# Mutating a nanobody against ribosome hibernation promoting factor

The target is ribosome hibernation promoting factor from a candidate division Zixibacteria bacterium: MKVNITARHFDLTDELRARVEDEVEKLKRYFDHIISANAVLAVEGYRHMAEISVKVSRSTLTGTGESDQMQVSIEQAMDKLTGQLKKYKGKLKDRQQKQVSREKTTIPDLTKDDDITLDY

The starting nanobody, numbered sequentially rather than by an antibody scheme: QVQLVESGGGLVQAGGSLRLSCAASGSISDISFMGWYRQAPGKQRELVAAITSSGMPMYADSVKGRFTISRDNAKNTVYLQMNSLKPGDTAVYYCNLVQPNGYGNDDYWGQGTQVTVSS

Predicted complex (target, then binder):
Amino acid sequence: MKVNITARHFDLTDELRARVEDEVEKLKRYFDHIISANAVLAVEGYRHMAEISVKVSRSTLTGTGESDQMQVSIEQAMDKLTGQLKKYKGKLKDRQQKQVSREKTTIPDLTKDDDITLDY
Amino acid sequence: QVQLVESGGGLVQAGGSLRLSCAASGSISDISFMGWYRQAPGKQRELVAAITSSGMPMYADSVKGRFTISRDNAKNTVYLQMNSLKPGDTAVYYCNLVQPNGYGNDDYWGQGTQVTVSS
């Protein structure tokens, strides 16, 4: 999995880079088909910001964190992103189950399945 | 290649307002962030405001509470609302876009738009 890191207004250390890469790699526990990840880390005074996004199919899922310590902000971003991945995985399974059930009981038709786009 | 076009600069009296726009076009990928930097004569280019693709803003201390950055992802456009302008805000304002290139990041800059705040 390719992980891009953009750091602004502070020096990105090798330790912090490795920490972000390791945290993002752990997301494979929840979803196999992560195409890429992008992390944006920035400092503004005492404000440490992290935005971590992963690309899955045609969707991008994003977690954010903000605190007075970059490690805490990254943890917050990863917690939110993990929650979004679990939600995405659940929605994908629900769409597949509903589609199969519909095909068994009715003639396929244009549906109102507008709240998520599935593409692989 | 990415092109950035700034607009909205000009001359304004102290206490006035301006709104800058920057539209990106060309080979746009997954933008990491967009933002505004400024440079006064004889000074280093400095951050004014930046915003991530998810809408997380950041500001220089000198503009907090007066400037607001926002973006329109559908148009690949970033805006800077500048209120309560001071003569010290006089500078050339440059749009910046950062996006991944597979090995690191590409950093793109506009040509700049002049903002002049008179007393």

All structures and binding effects here are computed predictions, not experimental findings.

## 1. Ser53Pro/Met58Leu

Predicted binding goes up with Ser53Pro/Met58Leu. Both mutations sit in the nanobody's CDR2. Pro53 gives up serine's hydrogen bond to target Glu51, while Leu58 rests against target Glu44 and Arg47 instead of methionine's partners, Ala42 and Met49. Elsewhere, binder Tyr37 gains a hydrogen bond to target Arg8 and binder Ser32 loses its contacts. Proline may stiffen the loop, though neither mutation can take sole credit. This candidate becomes the baseline, the design that subsequent mutations build on.

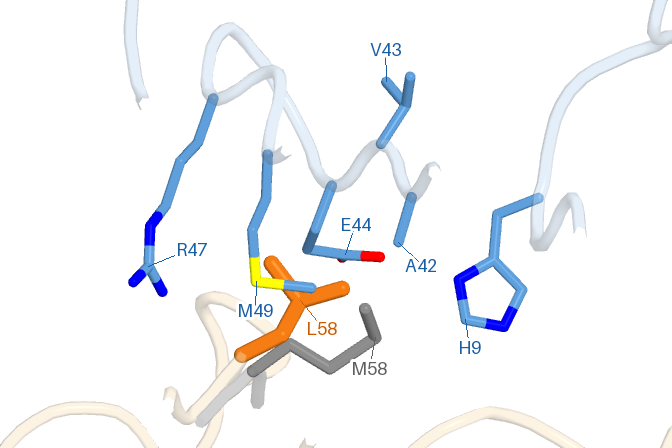
Met58Leu near target Ala42, Glu44, Arg47 and Met49, with the old side chain gray, the new one orange and target residues blue. These views use one predicted model apiece and draw its polar contacts as dashes; the text follows the consensus of the predictions, so the two can differ.

## 2. Asp107Gln

With Asp107Gln, affinity for the target will probably drop. In CDR3, Asp107 forms a salt bridge with target Arg8. Neutral glutamine manages only a hydrogen bond, suggesting that the charge matters. The baseline keeps Asp107.

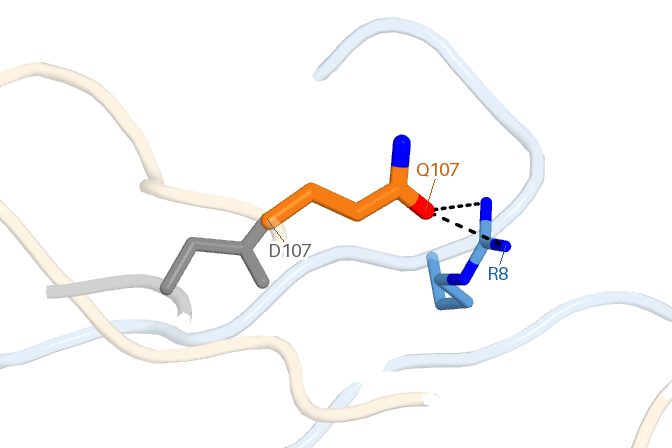
Asp107Gln beside target Arg8.

## 3. Thr52Ala/Pro57Gln

In the model, Thr52Ala/Pro57Gln is very harmful to binding. The candidate cannot be placed reliably on the target. In the baseline's CDR2, Thr52 touches target Met49 and hydrogen-bonds to Glu51, while Pro57's backbone bonds to target Arg47. Losing the hydroxyl or the rigid ring could be responsible, and both mutations are dropped.

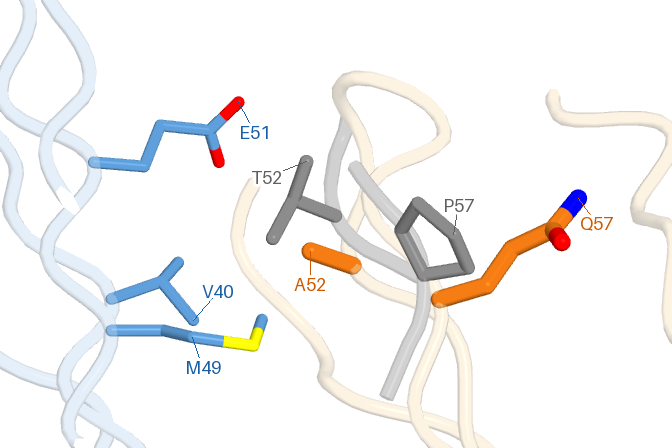
Thr52Ala/Pro57Gln with target Val40, Met49 and Glu51.

## 4. Pro57Ser/Val98Ile

The modelled interface after Pro57Ser/Val98Ile is plausibly much less stable. Ser57 keeps the backbone bond to target Arg47, and Ile98 in CDR3 lies against target Thr6 and Arg8, as valine does. However, binder Thr52 loses its packing against target Met49 and Glu51. A looser CDR2 or crowding at position 98 might be the cause. Neither mutation is kept.

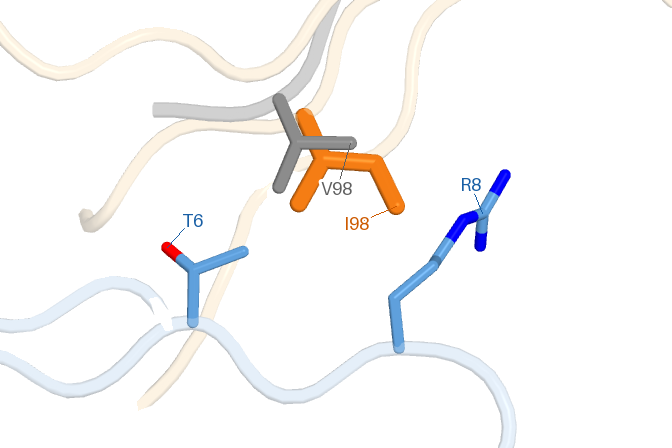
Val98Ile beside target Thr6 and Arg8.

## 5. Asn105Gln

The predicted outcome of Asn105Gln is a gain in binding. Asn105 in CDR3 hydrogen-bonds to target Thr6 and the backbone of Ile5. Glutamine carries the same amide one carbon farther out and bonds to the backbone of target Ala7 instead, perhaps with better geometry. This is the new baseline.

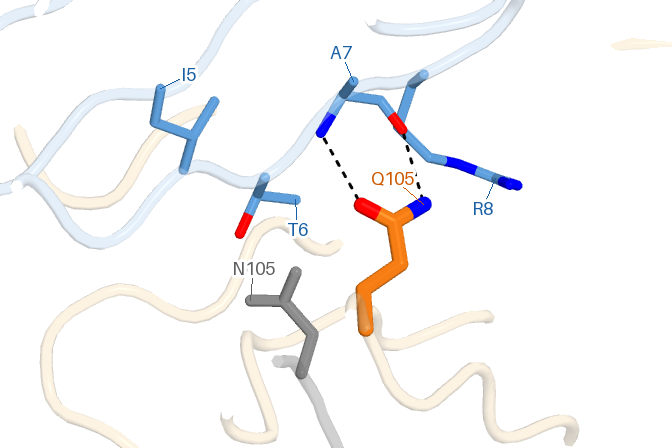
Asn105Gln along target Ile5, Thr6, Ala7 and Arg8.

## 6. Pro53Leu/Ser54Ala

Pro53Leu/Ser54Ala is worth a look, because it is predicted to impair binding. Ser54 in CDR2 holds target Glu51 through both backbone and hydroxyl, and alanine retains only the backbone bond. Leu53 merely grazes Glu51. The missing hydroxyl is a likely cost, though losing proline may contribute. The baseline stands.

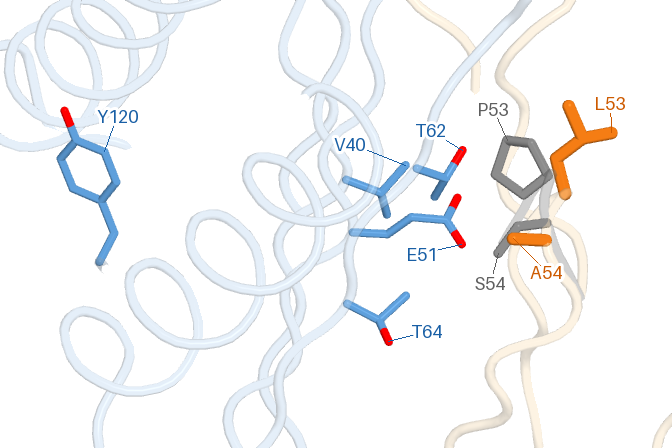
Pro53Leu/Ser54Ala near target Val40, Glu51, Thr62 and Thr64.

## 7. Phe33Leu

Predicted binding is about the same with Phe33Leu. The CDR1 phenylalanine covers target Arg8, Val40, Ala42 and Met49. The smaller leucine reaches only Arg8 and Val40, but binder Leu58 picks up target Ala42 and Arg47, which may compensate. With no clear gain, Phe33 stays.

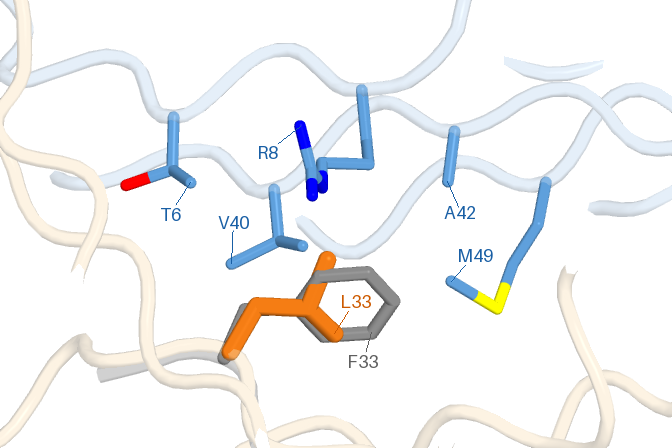
Phe33Leu facing target Arg8, Val40, Ala42 and Met49.

## 8. Leu58Phe

With Leu58Phe, affinity will probably fall sharply. In the current baseline, Leu58 leans on target Glu44, and phenylalanine extends that contact to Arg47 and Met49. The added contact doesn't explain the loss, although a rigid ring may fit this spot poorly. Leu58 is retained.

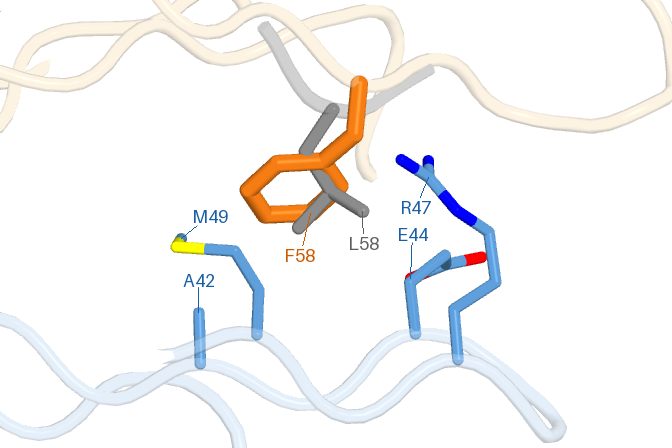
Leu58Phe among target Ala42, Glu44, Arg47 and Met49.

## 9. Ser54Val

Ser54Val does substantial harm to computed binding. Valine presses against target Glu51 and Thr62, but serine's backbone and side-chain hydrogen bonds to Glu51 both disappear. A nonpolar branch is probably a poor partner for that carboxylate, so the baseline keeps Ser54.

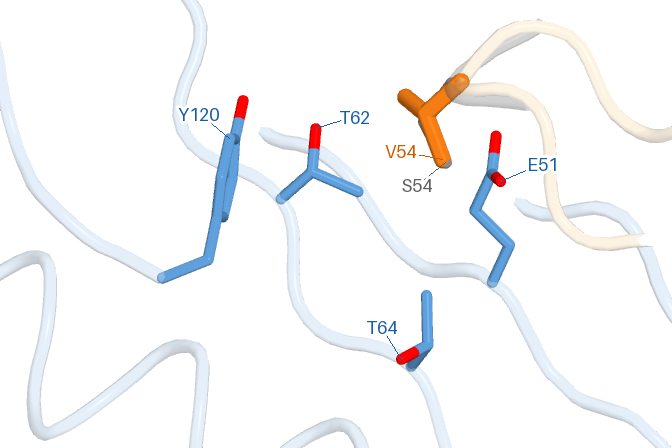
Ser54Val near target Glu51, Thr62 and Thr64.

## 10. Asp107Ser

After Asp107Ser, the predicted interface is far less stable. Short, neutral serine makes no lasting contact with the target, so the salt bridge to target Arg8 is gone. Binder Val98 also loses touch with that arginine, and a new backbone bond to it from binder Phe33 apparently cannot compensate. The mutation is discarded.

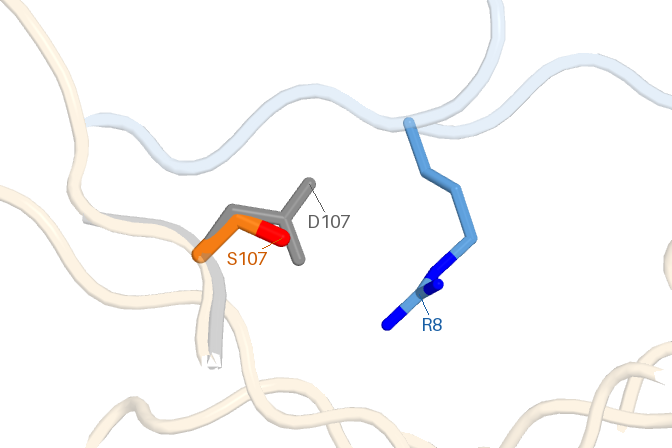
Asp107Ser and target Arg8.

## 11. Ile31Gln

The computed outcome of Ile31Gln is stronger binding. Both side chains sit against target Asn38 from CDR1, so the contacts don't explain the gain. A polar amide may simply suit this polar neighbor better than a hydrocarbon does. Gln31 joins the baseline.

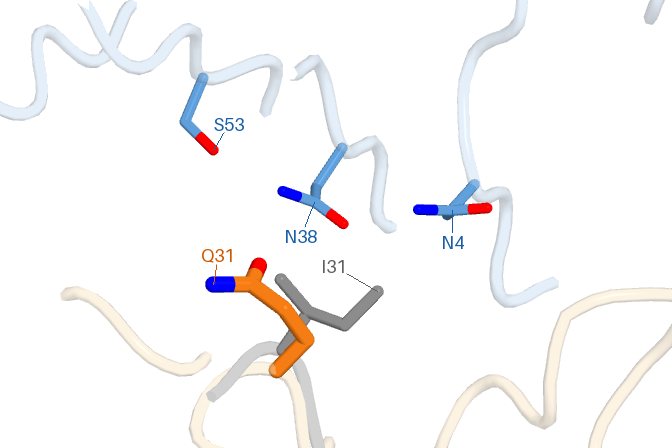
Ile31Gln near target Asn4, Asn38 and Ser53.

## 12. Pro53Ala/Tyr59Ala

Pro53Ala/Tyr59Ala deserves a look, because it weakens modelled binding. Pro53 now rests on target Val40, a contact alanine loses. Ala59, also in CDR2, lacks Tyr59's backbone bond to target Arg47, and binder Ser54's backbone lets go of target Glu51. These backbone losses suggest a shifted loop, which either mutation could cause. The baseline is unchanged.

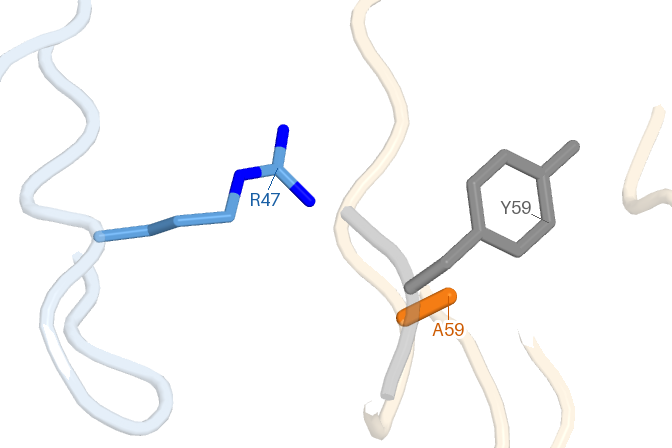
Tyr59Ala beside target Arg47.

## 13. Gln105Asn

Predicted binding drops steeply with Gln105Asn. This reversion trades the bond to target Ala7's backbone for bonds to Asn4, Thr6 and the backbone of Ile5. As in candidate 5, glutamine comes out ahead, suggesting that where the amide lands matters more than how many partners it finds. Gln105 stays.

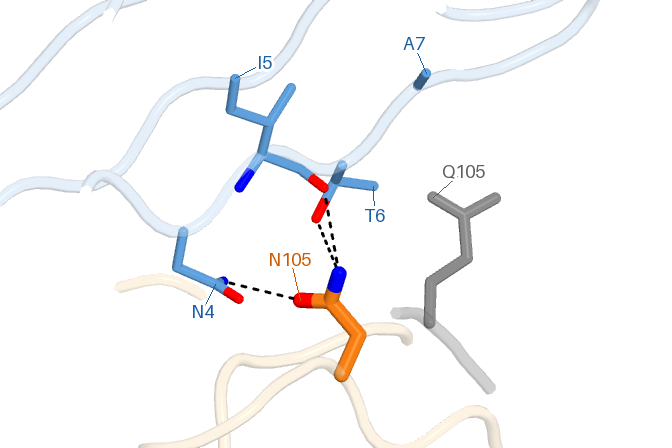
Gln105Asn along target Asn4, Ile5, Thr6 and Ala7.

## 14. Asn96Ser/Val98Glu

With Asn96Ser/Val98Glu, affinity is expected to fall a long way. The model finds no dependable binding arrangement. In the baseline's CDR3, Asn96 hydrogen-bonds to target Arg8, and Val98 nestles against target Thr6 and Arg8. Serine may be too short, or glutamate may be costly to bury near the binder's own Asp107. Neither is carried forward.

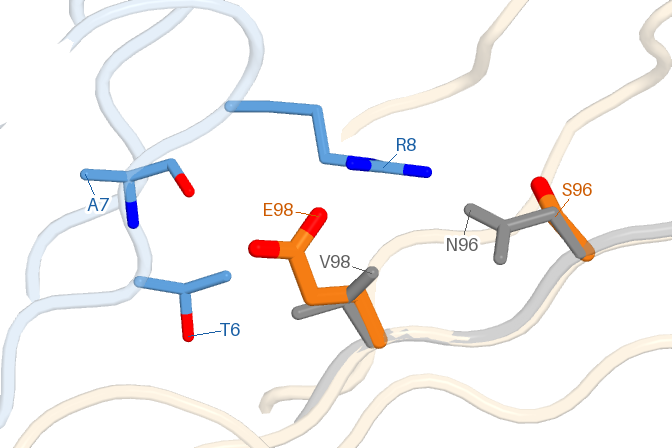
Asn96Ser/Val98Glu laid onto the baseline's pose, with target Thr6, Ala7 and Arg8.

## 15. Gly102Leu

For predicted binding, Gly102Leu is essentially inconsequential. Gly102 in CDR3 makes a backbone hydrogen bond to target Lys2, while leucine has no persistent target contact. That bond, near the end of the target chain, seems to contribute little. The baseline keeps glycine.

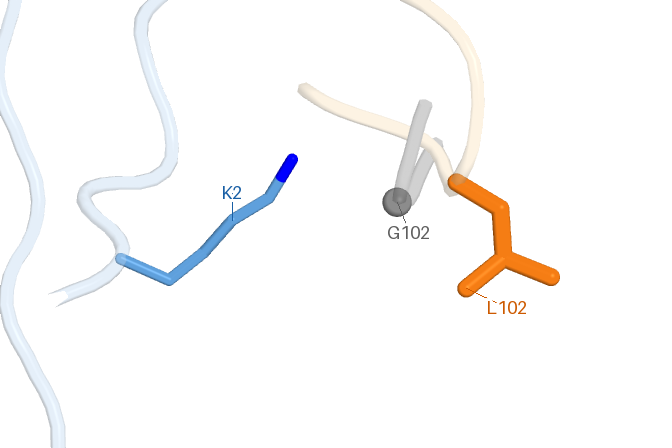
Gly102Leu near target Lys2.

## 16. Met56Asn

The modelled interface after Met56Asn is plausibly much weaker. Met56 in CDR2 lies across target Met49 and Thr64, which the shorter, polar asparagine only brushes. Farther away, binder Val98 and Asp107 lose their hold on target Arg8. The long nonpolar side chain may help seat the whole nanobody, and it stays.

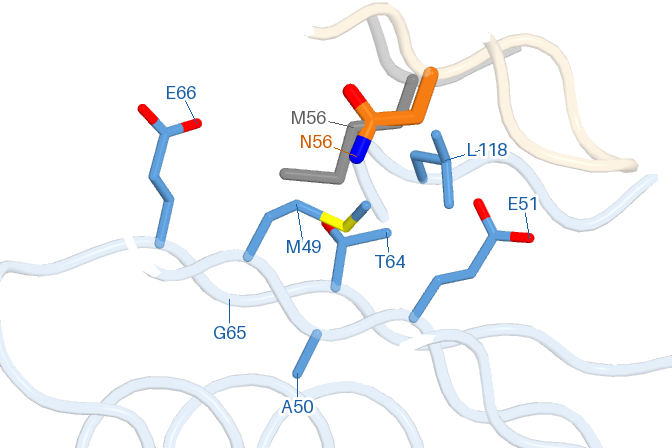
Met56Asn near target Met49, Glu51 and Thr64.

## 17. Asp107Trp

The predicted outcome of Asp107Trp is a large loss of binding. Tryptophan lies against target Arg8 but cannot form a salt bridge. Binder Val98 loses its Arg8 contact, and binder Ser54 its backbone bond to target Glu51. Glutamine, serine and tryptophan all trail aspartate, pointing to a need for negative charge. Asp107 remains.

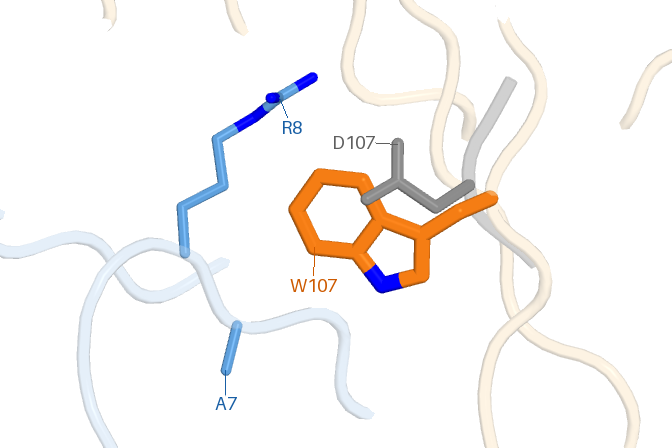
Asp107Trp beside target Ala7 and Arg8.

## 18. Pro53Ala

Pro53Ala is worth a look on its own, because it reduces predicted binding. Alanine loses proline's contact with target Val40, and binder Ser54 again loses its backbone bond to target Glu51. This mutation could therefore account for much of candidate 12's decline. Proline probably shapes the loop for its neighbor, and the baseline retains it.

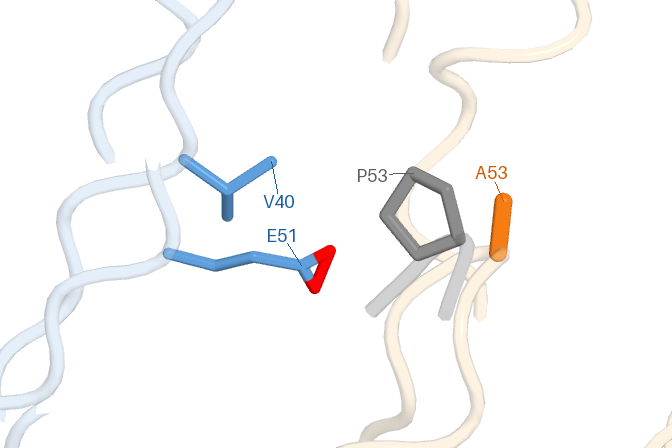
Pro53Ala near target Val40 and Glu51.

## 19. Thr52Asp/Pro53Ser

Predicted binding falls heavily with Thr52Asp/Pro53Ser. No trustworthy bound structure emerges. Aspartate would put a negative charge where Thr52 hydrogen-bonds to target Glu51, inviting repulsion, and serine removes the ring that meets target Val40. Their effects can't be separated here, and neither mutation is kept.

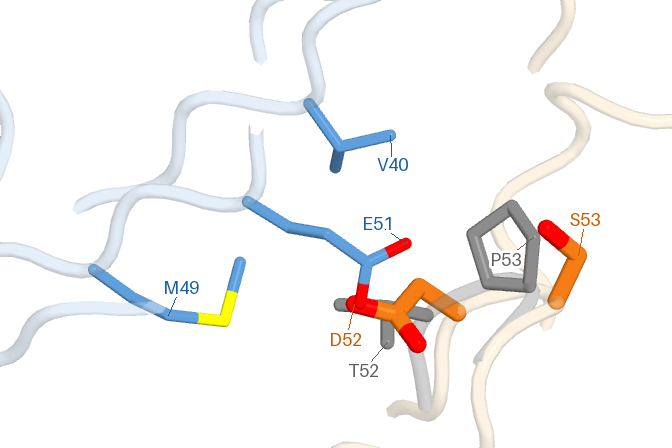
Thr52Asp/Pro53Ser laid onto the baseline's pose, with target Val40, Met49 and Glu51.

## What this target wants

The best design is candidate 11, which carries Ile31Gln/Ser53Pro/Met58Leu/Asn105Gln. It is predicted to bind far better than the starting nanobody, with a confidently modelled interface.

Its sequence is: QVQLVESGGGLVQAGGSLRLSCAASGSISDQSFMGWYRQAPGKQRELVAAITPSGMPLYADSVKGRFTISRDNAKNTVYLQMNSLKPGDTAVYYCNLVQPNGYGQDDYWGQGTQVTVSS

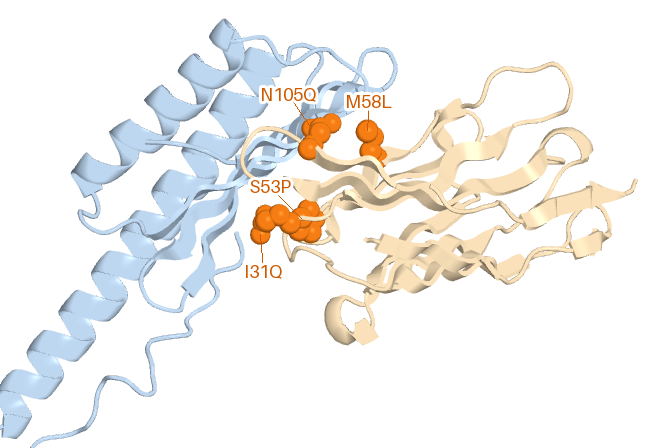
The final complex, with the target pale blue, the binder pale orange and side chains that differ from the start as orange spheres.

Around target Arg8, the predictions favor a negative charge at binder position 107. In the model, that aspartate is supported by hydrogen bonds from binder Tyr37 and Asn96 and by packing from binder Phe33 and Val98. Nearby, glutamine is preferred to asparagine at 105, where it reaches the backbone of target Ala7.

Around target Glu51, they favor a small hydroxyl side chain at binder position 54, with proline at 53 apparently positioning it. Thr52 belongs to the same network, though it was only changed alongside other residues. Over target Met49 and Thr64, a long nonpolar methionine suits binder position 56. Leucine beats phenylalanine at 58, and glutamine beats isoleucine at 31. Position 33 tolerates leucine, as does 102.

The predictions argue against neutralizing Asp107, making Ser54 nonpolar, replacing Met56 with a short polar residue, or putting an aromatic ring at 58. Paired mutations involving binder positions 52, 57, 96 and 98 also call for caution, though individual blame is uncertain. Throughout, well-placed chemistry appears to matter more than added contact.